Biochemist: The target is ribosome-binding factor A from a Flavobacteriales bacterium: MENRRQQKIAKVLKQDLAVLFQRESRTMFNGAFITVTSVRVTADLSYAKVHLSIMGKNDENILETVKTKSVEIRTIIAKQVRHQMRKVPNFQFYIDDSLDYYEQIDELLKK

The starting design is a 66-residue minibinder: GSEDEIIDKVQELAEKFLDAMQSGDKDAAKYWYAQAKALLESNGATRLMKNFKIYVKTILEANEDQ

Predicted starting complex, target first:
Amino acid sequence: MENRRQQKIAKVLKQDLAVLFQRESRTMFNGAFITVTSVRVTADLSYAKVHLSIMGKNDENILETVKTKSVEIRTIIAKQVRHQMRKVPNFQFYIDDSLDYYEQIDELLKK
Amino acid sequence: GSEDEIIDKVQELAEKFLDAMQSGDKDAAKYWYAQAKALLESNGATRLMKNFKIYVKTILEANEDQ
Repeated sequence: MENRRQQKIAKVLKQDLAVLFQRESRTMFNGAFITVTSVRVTADLSYAKVHLSIMGKNDENILETVKTKSVEIRTIIAKQVRHQMRKVPNFQFYIDDSLDYYEQIDELLKK
Repeated sequence: GSEDEIIDKVQELAEKFLDAMQSGDKDAAKYWYAQAKALLESNGATRLMKNFKIYVKTILEANEDQ
């Protein structure tokens, strides 16, 4: 279970990572639509475990690019969030292979 | 390849879905979702369908916060 500080950090990182992946889709990620599905921060706040879904060509290569650029991504995020946090965790990136996303979209569209 | 063409088309439909949601046009958003779903089903593109549904769900959840 994450504490309140871990949850606040995770929420900020999820939002800013989503913006980064949208903004850099063509420049860094070959036009892929990369969705951040979850961020979990470790109790010592040293790491953020980030799960992604990738909609694009060569999606396995895109994941490797994200992993290879993890330090650059962290540097960009750290500049963007400097007023909200002084230390940004190191990122560990994973593919979200969860099967939980089926049956609810039609209900969400009704709202 | 034809897979690349399907991915290009799905990305186009996904952008139209996002644009419709951002303009508050839920009927258009439903239309673009249905078009993308039908394309993916007709091509048996199971992994791309999963990724498309995750993209859509994330946008819908962000929209609920309005």

Where do they meet?

Structural biologist: The structures and the effects of each change are all computed predictions, not measurements. Binder helices 1 and 3 cover the target's hydrophobic F33 and M55, while helices 2 and 3 meet the target helix bearing I105 and L109. Polar links include a salt bridge from binder D8 to target K57.

Biochemist: Would E15->W with K50->L tighten or loosen the binder's grip?

Structural biologist: Loosen it greatly, by prediction. In helix 1, tryptophan keeps the glutamate's contact with target F33 and adds S25 and R26. In helix 3, leucine rests on target L99 but cannot make the lysine's hydrogen bonds to the backbone of target D96, D97 and S98. The added bulk may not repay those bonds, though either change could be responsible.

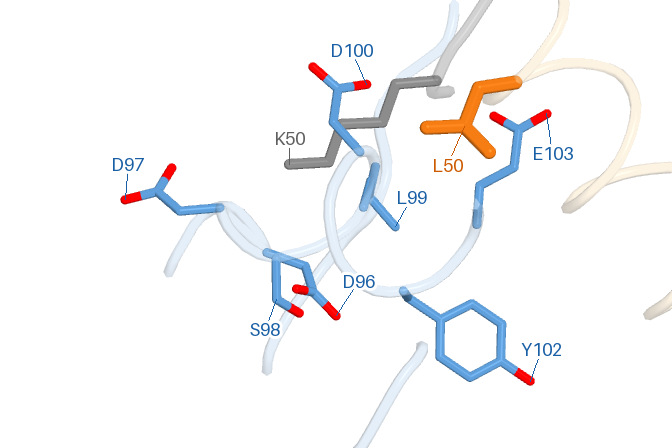
Binder K50->L near target D96, D97, S98 and L99, with the old side chain gray, the new one orange and target residues blue. Dashes in these pictures mark polar contacts in a single prediction; the text counts only contacts that most of the models share.

Biochemist: True or false: Q11->K with I54->A would cost the binder some binding.

Structural biologist: True, the predicted loss is large. In helix 1, lysine drops the glutamine's hydrogen bond to the target's M55 backbone and finds target Q22 and S25. In helix 3, the small alanine touches target Y102 instead of T35, S53 and Y101. The binder shifts and its D8 salt bridge breaks, but I cannot divide the blame.

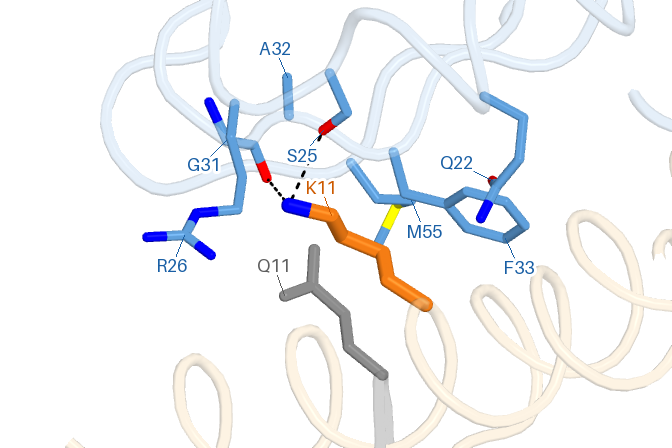
Binder Q11->K near target Q22, S25, G31, F33 and M55.

Biochemist: Is Y33->N with I54->P an upgrade over the starting design?

Structural biologist: No, it's predicted to be a severe downgrade. Binder Y33, in helix 2, lies against target I105 and L109, and binder I54 against target T35, S53 and Y101. The mutant cannot be placed reliably, so its contacts are unknown. Plausibly, asparagine offers too little hydrophobic surface, or proline disrupts helix 3.

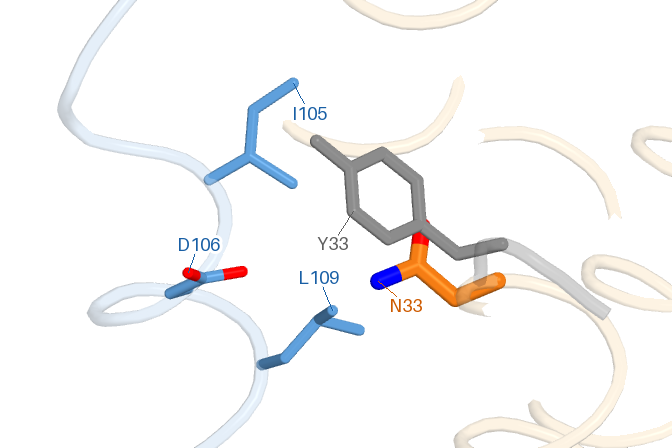
Binder Y33->N, overlaid on the earlier pose, near target I105, D106 and L109.

Biochemist: Can you tell me whether I54->T with L60->I damages the interface?

Structural biologist: No, it likely benefits binding, and this mutant becomes the working design. Both changes lie in helix 3. Threonine keeps only target S53 of the old partners, while the new isoleucine meets target L108 and L109 as leucine does. Binder T46 and M49 now reach target Y101, and binder K50 forms a salt bridge with target D97. The helix may simply seat better, though neither change is tested alone.

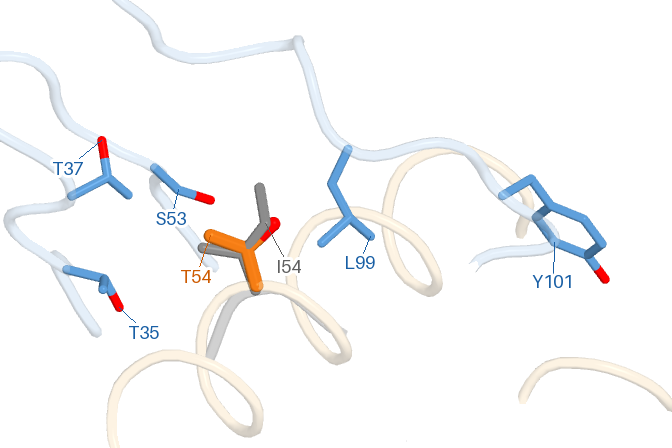
Binder I54->T near target T35, S53 and Y101.

Biochemist: True or false: adding I7->T and Q11->L strengthens binding.

Structural biologist: False; predicted binding gets much weaker. In helix 1, threonine keeps the isoleucine's partners, target G56 and K57. Leucine lies against target F33 and M55, but its side chain cannot replace the glutamine's hydrogen bonds to the backbone of target G31 and M55. That may matter, as may the smaller hydrophobic surface at position 7.

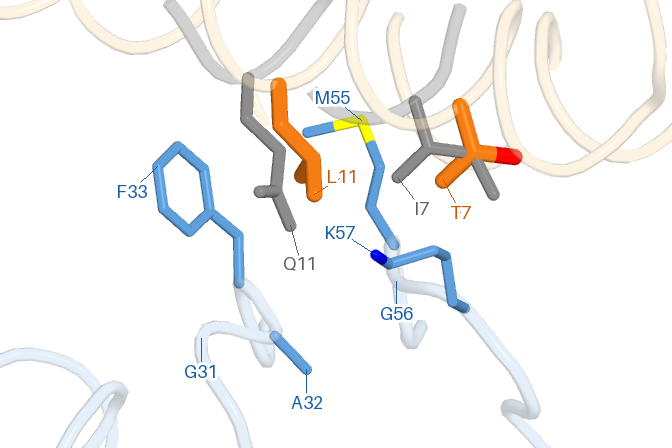
Binder Q11->L and I7->T near target G31, F33, M55, G56 and K57.

Biochemist: Would I7->V with L18->I tighten or loosen the grip?

Structural biologist: Loosen it sharply, in the model. Valine still meets target G56 and K57, while position 18, also in helix 1, goes from grazing target Q22 to having no consistent partner. Farther off, binder M49 leaves target Y101 and the bridge to target D97 opens. The local differences hardly explain so large a drop.

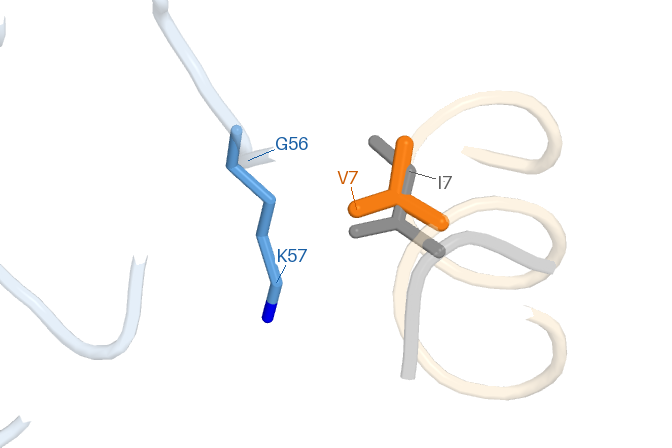
Binder I7->V near target G56 and K57.

Biochemist: True or false: Y33->W would cost some binding.

Structural biologist: True, a great deal is expected to be lost. Like tyrosine, tryptophan covers target I105 and L109 and hydrogen-bonds to D106. Yet helix 3 loses contacts with target Y101 and D97, so perhaps the larger ring disturbs how the neighboring helix sits.

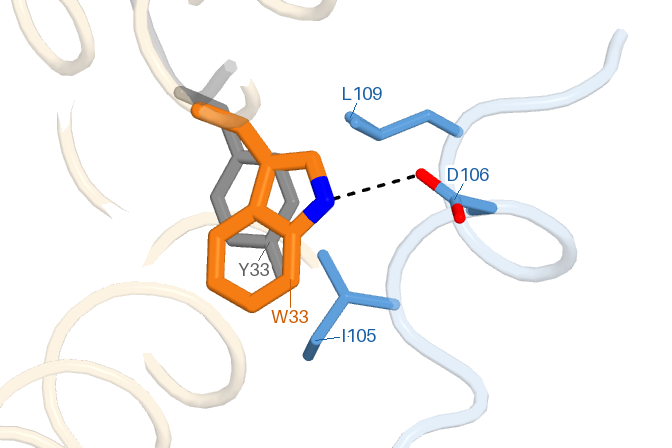
Binder Y33->W near target I105, D106 and L109.

Biochemist: Is K50->Y with N51->D an upgrade over the working design?

Structural biologist: No, it's a steep downgrade in predicted binding. Tyrosine hydrogen-bonds to target D96 and S98 but forfeits the lysine's salt bridge with D97. Aspartate keeps the asparagine's bond to target S53 and loses the one to the target's I54 backbone. Together they make helix 3 more negative near target aspartates, which is probably unfavorable.

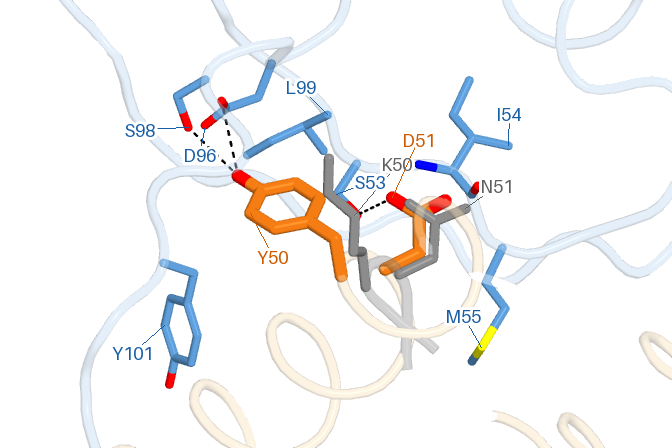
Binder K50->Y and N51->D near target S53, I54, D96 and S98.

Biochemist: Can you tell me whether D8->N with F52->E damages the interface?

Structural biologist: Yes, binding likely suffers badly. The changes remove the helix 1 charge that pairs with target K57 and put a carboxylate where a helix 3 ring meets target M55. Either could hurt, but no dependable arrangement emerges from which to read new contacts.

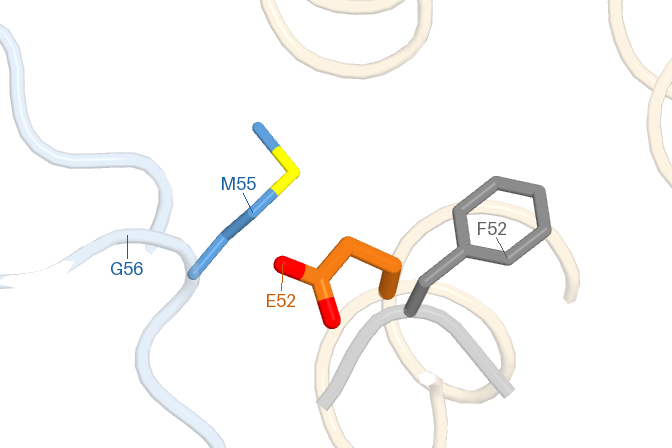
Binder F52->E near target M55 and G56.

Biochemist: True or false: E15->Q strengthens binding.

Structural biologist: False; modelled binding gets weaker. Glutamine touches target F33 just as glutamate does, while distant contacts with target Y101 and D97 slip. The charge may be useful, but the local contacts don't show why.

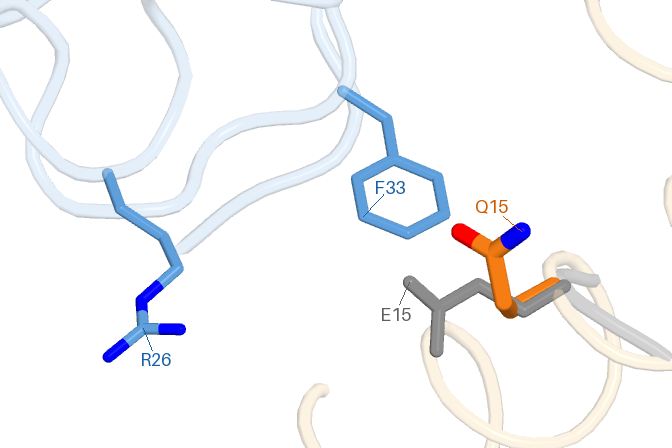
Binder E15->Q near target R26 and F33.

Biochemist: Would K30->R with Y33->F tighten or loosen the grip?

Structural biologist: Loosen it considerably, the prediction says. In helix 2, arginine keeps the lysine's contact with target L109 and adds a hydrogen bond to its backbone. Phenylalanine still covers target I105 and L109 but lacks the hydroxyl that bonds to D106. This pair cannot tell us which change is costly.

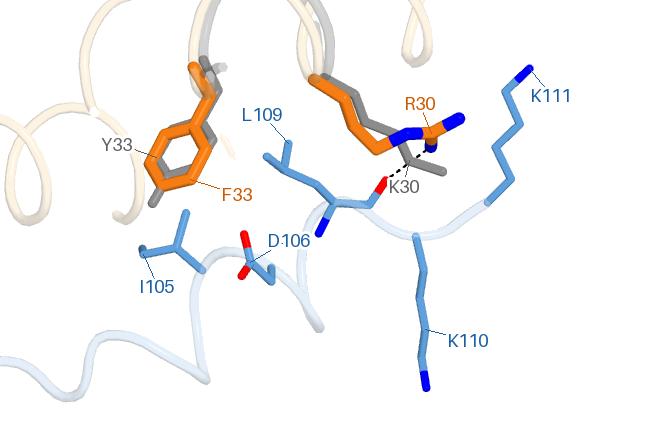
Binder Y33->F and K30->R near target I105, D106 and L109.

Biochemist: True or false: K30->R alone would cost some binding.

Structural biologist: True, computed binding falls a long way. Arginine again adds its bond to the target's L109 backbone, but salt bridges from binder K37 to target D106 and binder K50 to target D97 disappear. An extra hydrogen bond need not be a net gain, and the previous loss need not come from phenylalanine.

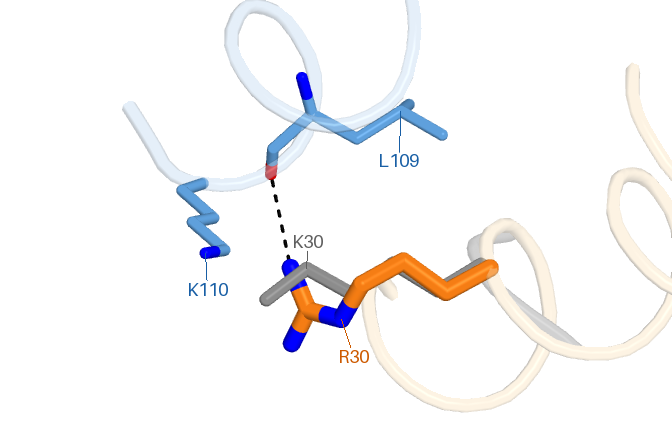
Binder K30->R near target L109 and K110.

Biochemist: Is T46->K an upgrade over the working design?

Structural biologist: No, it's modelled as a major downgrade. Threonine, early in helix 3, rests against target Y101, whereas lysine finds no lasting partner. Binder M49, K50 and K53 also lose contacts with that tyrosine, suggesting that a long, charged side chain unsettles this patch.

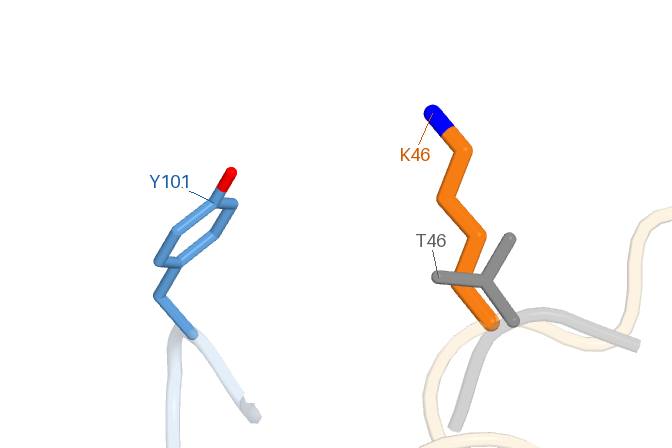
Binder T46->K near target Y101.

Biochemist: Can you tell me whether Y55->F damages the interface?

Structural biologist: No, it likely benefits binding greatly, and it joins the working design. The tyrosine in helix 3 lies on target F33 and M55; phenylalanine instead meets target A18 and Q22 as the binder repositions. Binder I7 now covers target M55, and binder V10 reaches target F33. Removing the hydroxyl may let the ring settle against that target helix without burying a polar group.

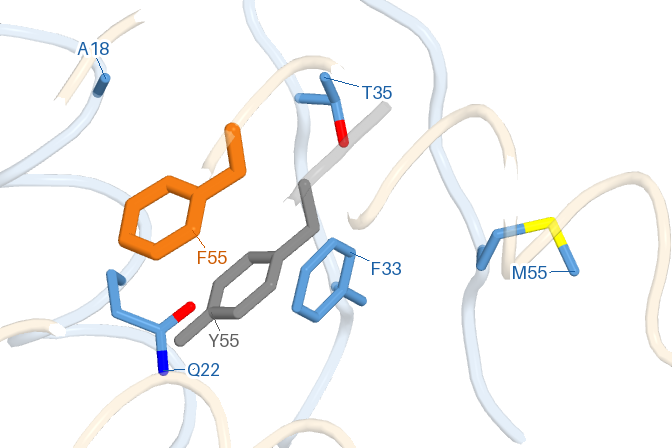
Binder Y55->F near target A18, Q22, F33 and M55.

Biochemist: True or false: adding T58->Q and A62->V strengthens binding.

Structural biologist: False; expected binding is far weaker. Late in helix 3, threonine fits against target K14, Q15 and A18. Glutamine keeps A18 but reaches toward target T35 and the V36 backbone. Valine only brushes target Q15, where alanine sits closely. The binder shifts and regains some older contacts, so the larger side chains may crowd it out of its new position.

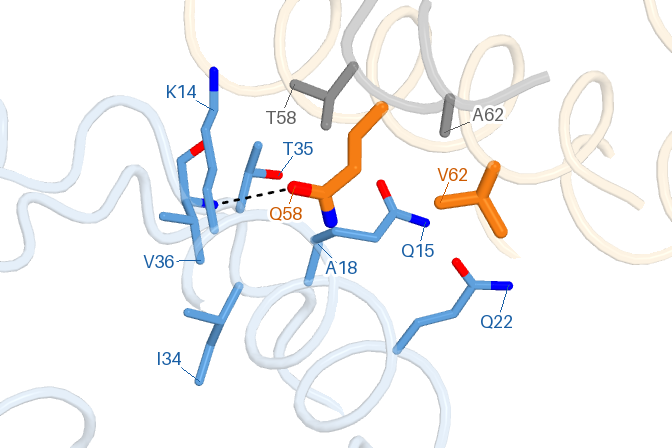
Binder T58->Q and A62->V near target K14, Q15, A18, T35 and V36.

Biochemist: Would T58->S tighten or loosen the grip?

Structural biologist: Loosen it markedly, by prediction. Serine gives up target K14, Q15 and A18 and only skims T35, while binder F55 loses target A18. Since serine keeps the hydroxyl, threonine's methyl group probably supplies important packing.

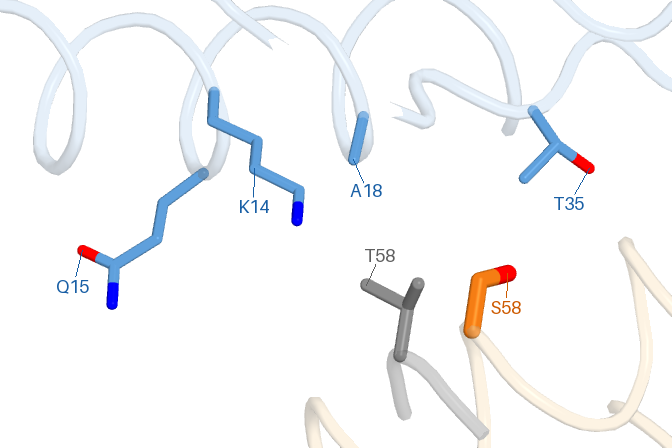
Binder T58->S near target K14, Q15, A18 and T35.

Biochemist: Which design comes out best overall?

Structural biologist: The one carrying I54->T, Y55->F and L60->I, predicted with a confident interface to bind far better than the start: GSEDEIIDKVQELAEKFLDAMQSGDKDAAKYWYAQAKALLESNGATRLMKNFKTFVKTIIEANEDQ

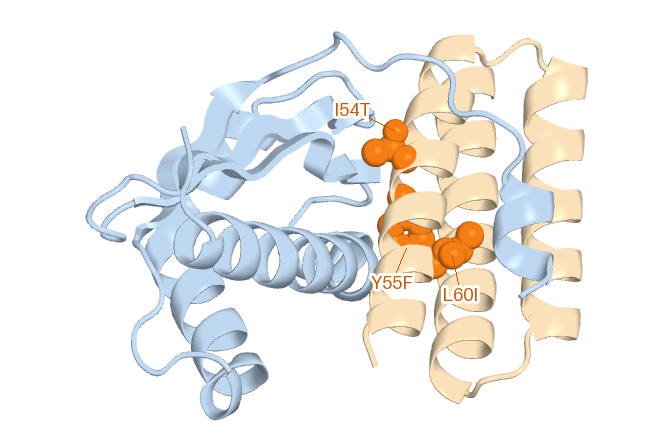
The final complex, with the target pale blue, the binder pale orange and the side chains from I54->T, Y55->F and L60->I as orange spheres.

Biochemist: So what does this target want from a binder?

Structural biologist: The predictions favor close packing on three patches. Binder I7, V10, L48 and F52 provide hydrophobic cover for target F33 and M55. Binder F17, Y33, V56 and I60 do so for target I105, L108 and L109. Along the target helix from K14 to Q22, the binder does best with phenylalanine at 55, the clearest single gain, threonine at 58 and perhaps a small residue at 62. Binder T54 and I60 are supported only as a pair.

Polar contacts complete the modelled interface. Binder Q11 hydrogen-bonds to target Q22 and S25, and binder N51 to target T35 and S53. Acidic binder D8 pairs with target K57, and binder E15 with target R23 and R26.

In the binder, the predictions disfavor serine at 58 and, as judged before the repositioning, tryptophan at 33, arginine at 30, lysine at 46 and glutamine at 15. Paired changes also caution against proline in helix 3, acids at 51 or 52, and replacing Q11 or K50. Even conservative swaps deserve care, since one hydroxyl or methyl group can move predicted binding a long way.